# Reshaping a minibinder for a LysR substrate-binding domain

The target is a LysR substrate-binding domain-containing protein from an unclassified Mesorhizobium; the sequence may cover just one domain.

Target: MQHRIDVGISPSRVKRAELAYLHLFTEIHRPYCGRPHRLFGKSIADPEDLAKEAFVLTGADEGDELTQFRLEHGFGRNIAGMSDHLEEAKRLAILGVGLCFLPEGYAQTDVEAGRLWPLIAGGEVPRNDIFIVTDPQSPEHIARDLFIAEIVERTQLVVRNALI

Starting 82-residue binder: SKVKEYLDEMEKLVEDVDDPEAKKEFEEFFEKAKKNIKFLQANQWLLVYKVIEIIEALAGKPELAKKLVKLFFDMMEYLNSN

The two are predicted to dock like this:
Amino acid sequence: MQHRIDVGISPSRVKRAELAYLHLFTEIHRPYCGRPHRLFGKSIADPEDLAKEAFVLTGADEGDELTQFRLEHGFGRNIAGMSDHLEEAKRLAILGVGLCFLPEGYAQTDVEAGRLWPLIAGGEVPRNDIFIVTDPQSPEHIARDLFIAEIVERTQLVVRNALI
Amino acid sequence: SKVKEYLDEMEKLVEDVDDPEAKKEFEEFFEKAKKNIKFLQANQWLLVYKVIEIIEALAGKPELAKKLVKLFFDMMEYLNSN
């Protein structure tokens, strides 16, 4: 039996019962458009107004939460482009080819520079949870143990739950 | 540059990695990350994978591995707040 530590981007709807999951952080995604796009600079009151717009998809990097969010709201019926490279997808959005979901932190500098505009600036947006996934049958997971110890030290919620 | 400061501190811990091929790979990762922090922000899962690899390379030096984890969480809190 091999001793492994894997990193998962959001556990989707189904976690494997034989694996242990340690949450590390949450990544927020928003749809963006570039300056040439007709929606640049506009406040969108109803997210459904975006459903008819052309989208640039991020291919294999799209997580389950983002995919489900798109399908629930009808986003991406009109696909103007696709790239498995996030930087290329972002560049297509900057050029006005279509709307693109990008990680909020990744897009921030381009927003500040006026190259991208966040659509749906508030409200409900898709989130990707990042987990460390380990085999609990392996007794020597030094990285998992170190992450757990540090999380316990940093968060009163985890400590509070452990003391209740 | 706060992110660059964190990456510099993490890179110092890589100096104690005994495997020279692993050390070289980790040093190259930090060099690239410092030159393109936007790439790091877009690919935070790659940082997690790299930190895990370095922890495993520091298995005989648990105090250094613990320090690496603390720096990682400090940097992640900064990145996700800014």
């Amino acid at each position: 039996m091999q001793h492994r530590i894997d990193v998962g981007i959001s556990p989707s709807r189904v976690k494997r019962a034989e694996l242990a999951y340690l949450h590390l952080f949450t990544e927020i995604h928003r749809p963006y458009c570039g300056r040439p796009h007709r929606l640049f600079g506009k406040s969108i009151a109803d997210p459904e107004d975006l459903a008819k717009e052309a989208f640039v998809l991020t291919g294999a990097d799209e997580g389950d939460e983002l995919t489900q969010f798109r399908l629930e709201h009808g986003f991406g019926r009109n696909i103007a482009g696709m790239s498995d490279h996030l930087e290329e997808a972002k560049r297509l959005a900057i050029l006005g080819v279509g709307l693109c979901f990008l990680p909020e932190g990744y897009a921030q500098t381009d927003v500040e520079a006026g190259r991208l505009w966040p659509l749906i600036a508030g409200g409900e947006v898709p989130r990707n949870d990042i987990f460390i996934v380990t085999d609990p049958q392996s007794p020597e997971h030094i990285a998992r143990d170190l992450f757990i110890a540090e999380i316990v030290e940093r968060t009163q919620l985890v400590v509070r739950n452990a003391l209740i | 540059s706060k992110v660059k400061e964190y990456l510099d501190e993490m890179e110092k811990l890589v100096e104690d990695v005994d495997d020279p091929e692993a050390k070289k790979e980790f040093e190259e990762f930090f060099e690239k990350a410092k030159k393109n922090i936007k790439f790091l922000q877009a690919n935070q899962w790659l940082l997690v994978y790299k930190v895990i690899e370095i922890i495993e390379a520091l298995a005989g030096k648990p105090e250094l591995a613990k320090k690496l984890v603390k720096l990682f969480f400090d940097m992640m809190e900064y990145l996700n707040s800014n």

The site combines hydrophobic target residues on strands (V7, I9, L24, F25) and helices (Y106, A143, L146, F147) with charged ones, including E150 and R154. All structures and outcomes here are computed predictions, with no experiment behind them.

Each design is compared with the baseline, the best design so far, and every change is in the binder.

## 1. W45F/V69K

Is W45F/V69K predicted to hurt binding?

Result: Yes, predicted binding suffers. In the baseline, binder W45 on helix 4 contacts target I9, while binder V69 on helix 5 meets target L146, F147 and E150. The variant cannot be placed reliably. A smaller ring or a charge among hydrophobic neighbours could be responsible.

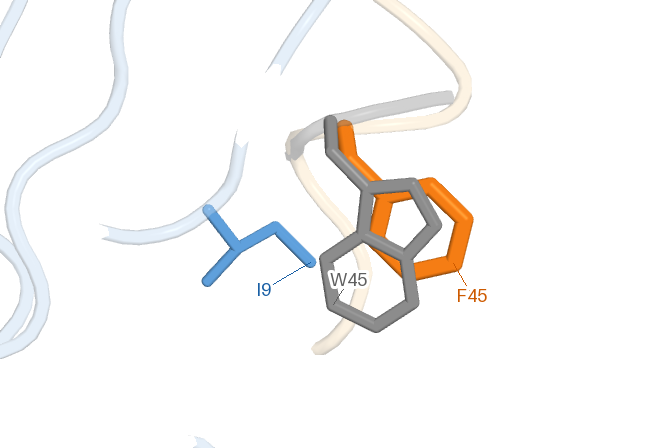
W45F is overlaid on the earlier pose beside target I9, with the old side chain gray, the new one orange and the target blue. Here and below, any dashes link polar atoms that lie close in one sampled model; only those that persist from model to model count as bonds in the text.

## 2. F72Y

Does F72Y gain or lose predicted affinity?

Result: Neither; predicted affinity is about the same, and the baseline stays. Either ring on helix 5 rests against target F147, so the hydroxyl seems tolerated. Elsewhere, the binder picks up contacts with target L86 and F147, while its M76 leaves target F25.

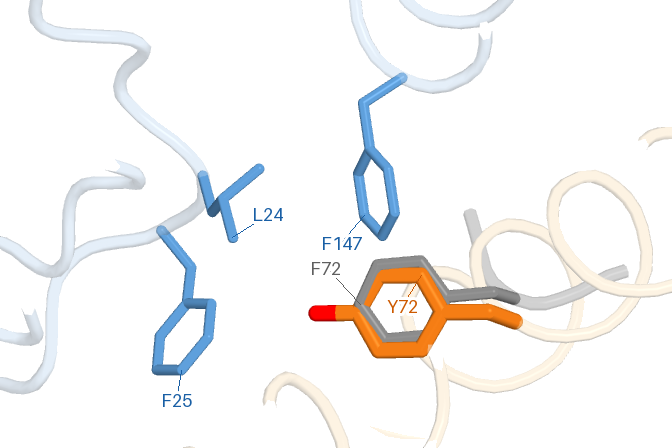
F72Y is shown with target L24, F25 and F147.

## 3. V48M

What is the expected binding outcome of V48M?

Result: Probably diminished binding. Binder V48 on helix 4 nestles against target V7, L24 and F25. Methionine is also hydrophobic, yet yields no dependable pose, suggesting that its longer chain fits poorly.

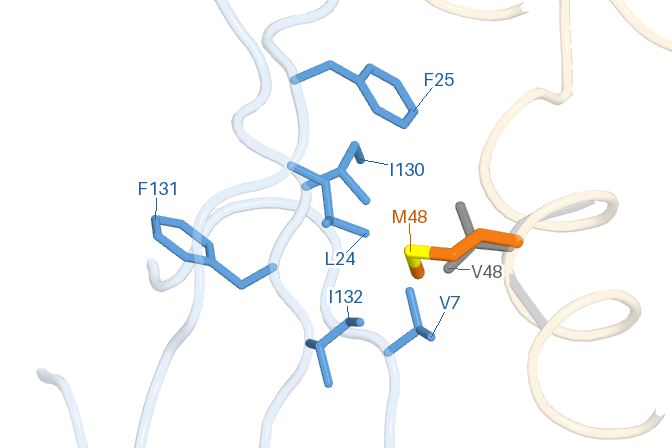
V48M is overlaid on the earlier pose with target V7, L24, F25, I130, F131 and I132.

## 4. V48S/E56Q

Good or bad for predicted binding: V48S/E56Q?

Result: Bad, by prediction, and the binder's placement becomes uncertain. Small, polar serine plausibly sacrifices valine's hydrophobic packing. Binder E56 only grazes target I5, though its replacement may also contribute.

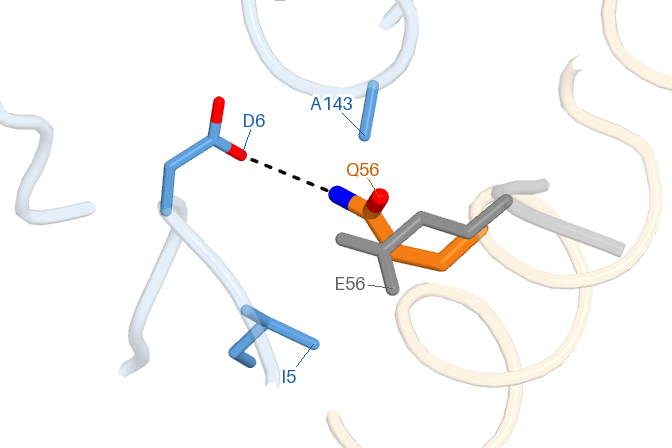
E56Q is shown with target I5, D6 and A143.

## 5. A57Q

Is A57Q expected to enhance or reduce affinity?

Result: It is expected to do neither and is not kept. Neither side chain at this helix 4 position steadily touches the target, which probably explains the indifference.

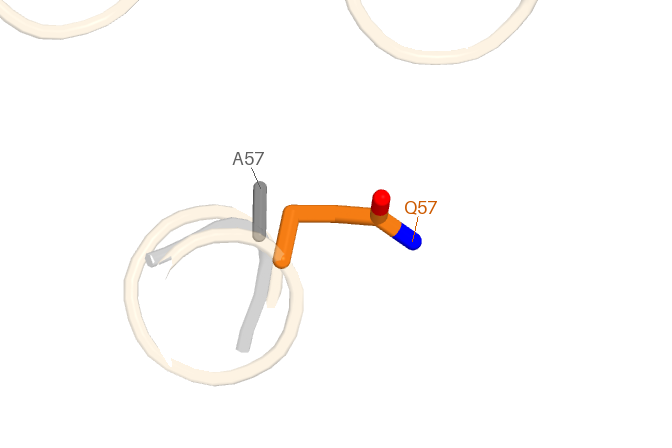
A57Q is shown with no target residue near enough to draw.

## 6. F73E

After F73E, does predicted binding go down?

Result: Yes, predicted binding drops. Binder F73 on helix 5 lies against target L24, F147, E150, I151 and R154. Glutamate gives no trustworthy pose, probably because it removes the ring and brings negative charge near hydrophobic residues and target E150.

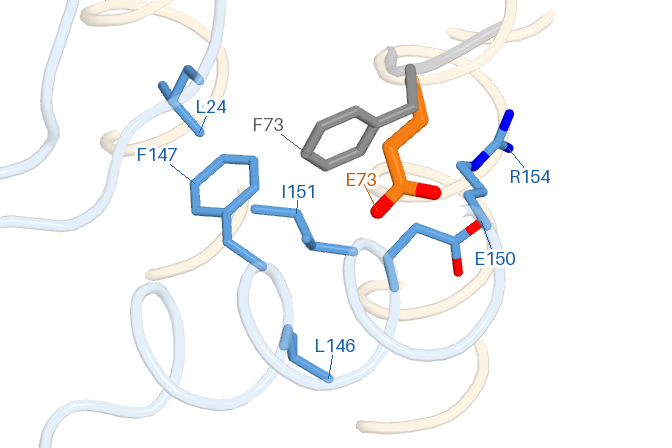
F73E is overlaid on the earlier pose with target L24, L146, F147, E150, I151 and R154.

## 7. F73Y

Is F73Y predicted to hurt binding?

Result: No, predicted binding is essentially unchanged, and the baseline stands. The binder shifts: tyrosine retains only target I151 and R154, while binder V48 and V51 take up target F147. Compared with glutamate, an aromatic ring appears to suit this position.

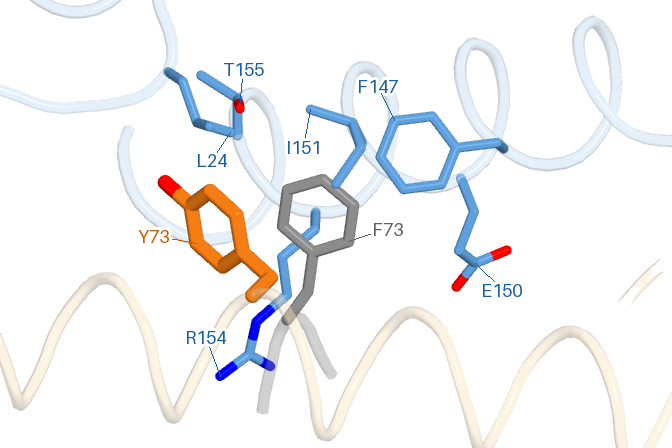
F73Y is shown with target L24, F147, E150, I151, R154 and T155.

## 8. E56L/N80V

Does E56L/N80V gain or lose predicted affinity?

Result: It loses predicted affinity and has no reliable placement. In the baseline, binder E56 and N80 merely brush target I5 and F25, respectively, so the contacts do not explain the loss.

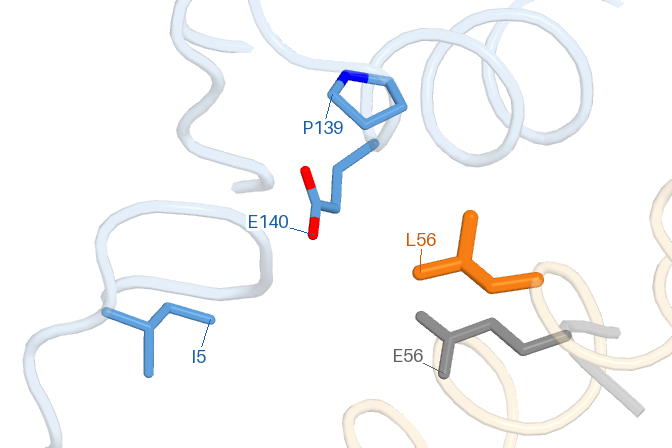
E56L is shown with target I5, P139 and E140.

## 9. V69L/K70Y

What is the expected binding outcome of V69L/K70Y?

Result: Probably weaker binding, with the pose unresolved. Binder K70 forms salt bridges with target E150 and E153, which tyrosine cannot reproduce. Leucine may also crowd target L146 and F147; the two effects cannot be separated.

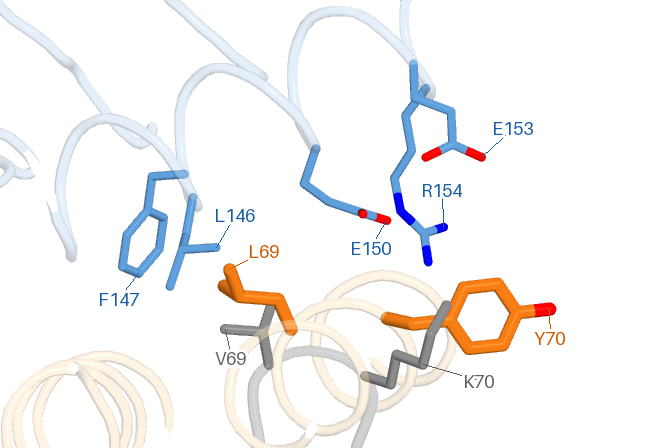
V69L/K70Y is shown with target L146, F147, E150, E153 and R154.

## 10. K38D/Q41K

Good or bad for predicted binding: K38D/Q41K?

Result: Good; the predicted gain is large, and this becomes the baseline. Both helix 3 positions previously only skim the target. Now binder D38 forms a salt bridge with target K90 and contacts target Y106, despite the like charge of target D110 nearby. Binder K41 settles against target G105 and Y106. Closer engagement of helix 3 may explain the gain, but neither change can be credited alone.

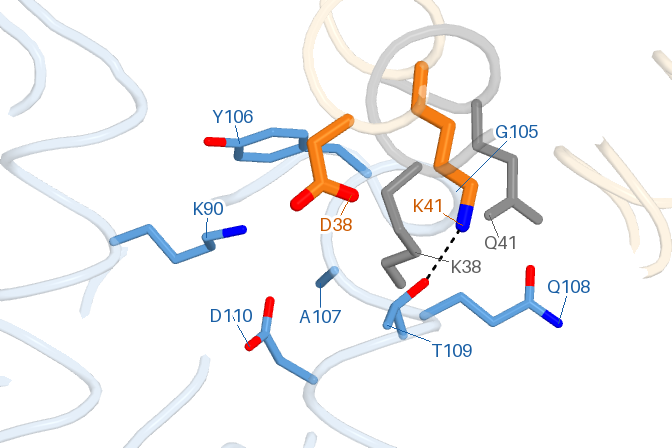
K38D/Q41K is shown with target K90 and G105 through D110.

## 11. F39L/Q44L

Is F39L/Q44L expected to enhance or reduce affinity?

Result: It is expected to enhance affinity, and both changes join the baseline. Binder L39 lightly touches target E87 and Y106, where phenylalanine makes no steady contact. On helix 4, binder L44 keeps glutamine's contact with target F25 and may suit that nonpolar ring better. Binder N36 and N82 also gain hydrogen bonds to target E87 and Q108, respectively.

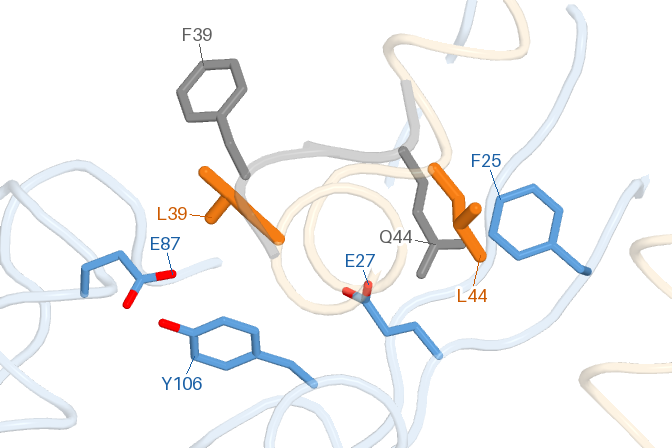
F39L/Q44L is shown with target F25, E27, E87 and Y106.

## 12. D38Q/K66W

Is D38Q/K66W predicted to hurt binding?

Result: Yes, predicted binding falls sharply. Binder Q38 preserves the baseline's contact with target Y106 and hydrogen bond to target T109. Binder W66 engages target L146, A149 and E150, whereas lysine hardly reaches L146. However, binder Y49 and I55 lose target D6 and L146. These contacts do not readily explain so large a fall.

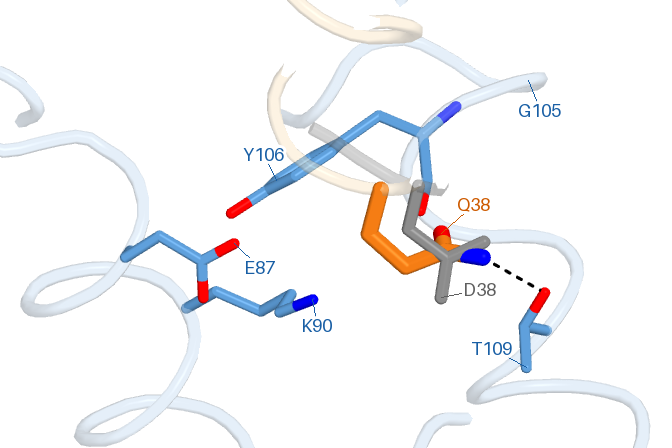
D38Q is shown with target E87, K90, G105, Y106 and T109.

## 13. A65V/E77D

Does A65V/E77D gain or lose predicted affinity?

Result: It loses a great deal of predicted affinity. Binder V65 sits more fully against target L146, and binder D77 keeps the salt bridge to target R154. Yet binder V48, Y49 and V51 lose target V7, D6 and F147, respectively. Added bulk or a shorter acid on helix 5 may displace helix 4.

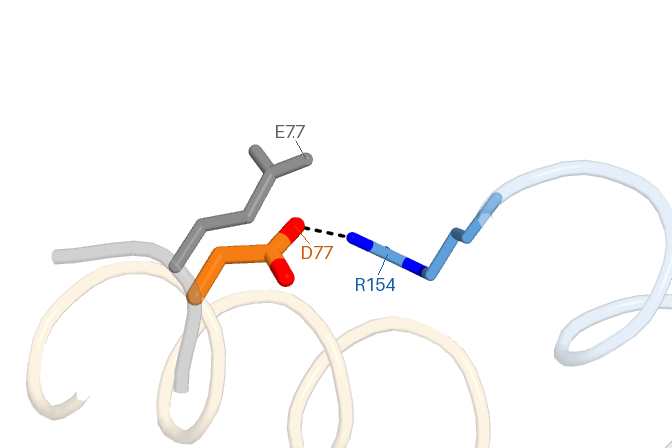
E77D is shown with target R154.

## 14. I52W/E77Q

What is the expected binding outcome of I52W/E77Q?

Result: Probably much weaker binding. Binder I52 contacts target I5 and A143; tryptophan leaves I5 and spreads across target H141, A143, R144 and F147. Binder Q77 reduces the salt bridge with target R154 to a hydrogen bond. Excess bulk, lost charge or both may be the cause.

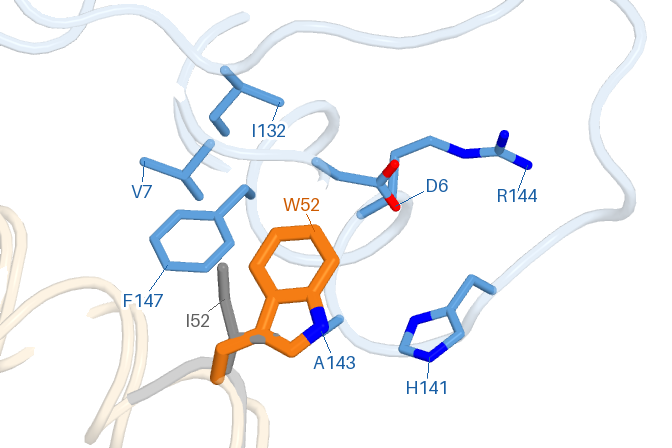
I52W is shown with target D6, V7, I132, H141, A143, R144 and F147.

## 15. A42V/F72L

Good or bad for predicted binding: A42V/F72L?

Result: Very bad, by prediction. Binder V42 adds target L86 and P103 to alanine's contact with Y106, and binder L72 still meets target F147. But binder N36 and D38 lose their hydrogen bonds, and binder K41 leaves target G105. Valine may prop helix 3 away, although the missing ring could also matter.

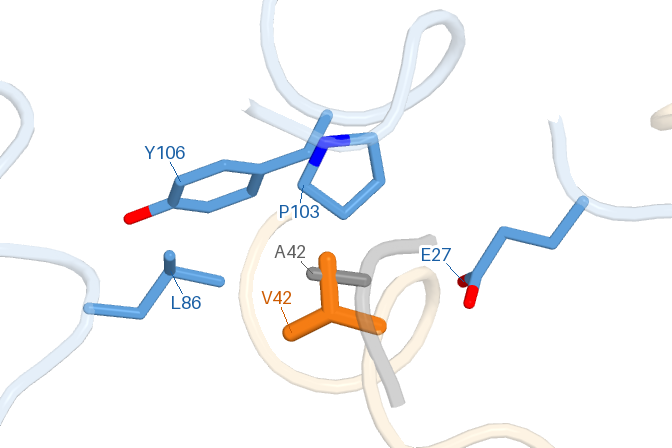
A42V is shown with target E27, L86, P103 and Y106.

## 16. Y49H/V69I

Is Y49H/V69I expected to enhance or reduce affinity?

Result: It is expected to reduce affinity. Binder Y49 lies against target D6 and V7 and hydrogen-bonds to the V7 backbone, whereas histidine scarcely reaches V7. Binder I69 retains target L146 and E150 but loses F147. Either loss could contribute.

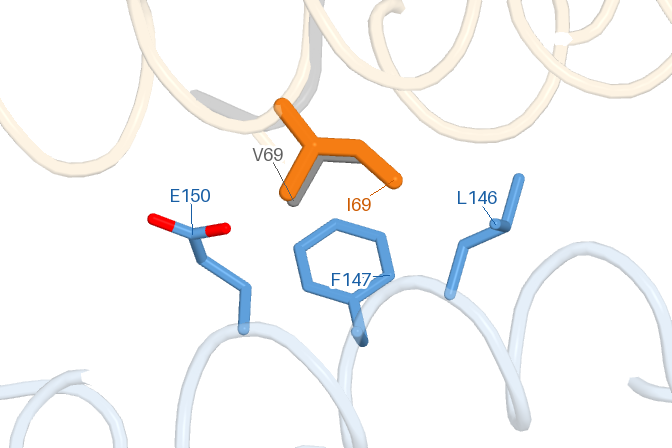
V69I is shown with target L146, F147 and E150.

## 17. A42G

After A42G, does predicted binding go down?

Result: No, predicted binding goes up, and the change is kept. Glycine only brushes target E27, P103 and Y106, giving up alanine's firmer Y106 contact. Binder L39 now settles on target Y106 and binder W45 reaches target I130, although binder Y49 loses target D6 and its hydrogen bond to V7. Removing the methyl group may let neighbours seat more closely.

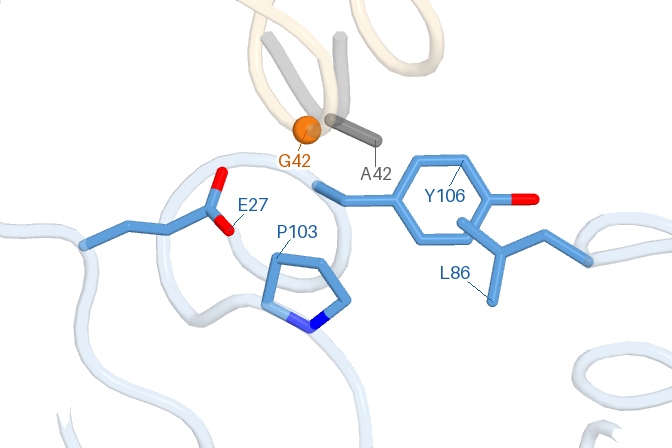
A42G is shown with target E27, L86, P103 and Y106.

## The best design and what the target wants

The best design carries K38D/F39L/Q41K/A42G/Q44L. It has a confidently modelled interface and is predicted to bind far better than the start.

Final binder: SKVKEYLDEMEKLVEDVDDPEAKKEFEEFFEKAKKNIDLLKGNLWLLVYKVIEIIEALAGKPELAKKLVKLFFDMMEYLNSN

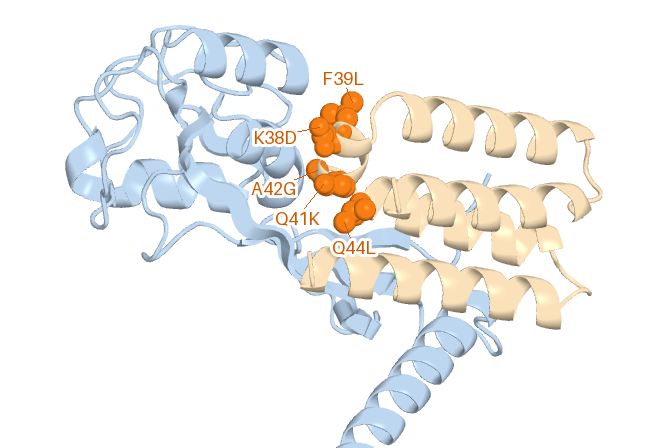
The final complex shows the target in pale blue, the binder in pale orange and the changed side chains as orange spheres.

The predictions favor preserving the hydrophobic face of binder helices 4 and 5: compact, branched V48, I52 and V69, with aromatic W45, Y49, F72 and F73. Tyrosine is tolerated at 72 or 73. Alongside, binder K70 meets target E150, while acidic binder D74 and E77 pair with target R154.

The predicted gains lie around target Y106 and F25, favoring binder D38 together with K41, L39 together with L44, and glycine at 42.

The predictions disfavor methionine at binder position 48 and glutamate at 73. Paired changes also warn, less conclusively, against serine at 48, bulk at 42 or 52, replacing V69, and shortening or neutralizing E77. Extra contacts from a larger side chain are no assurance of better predicted binding.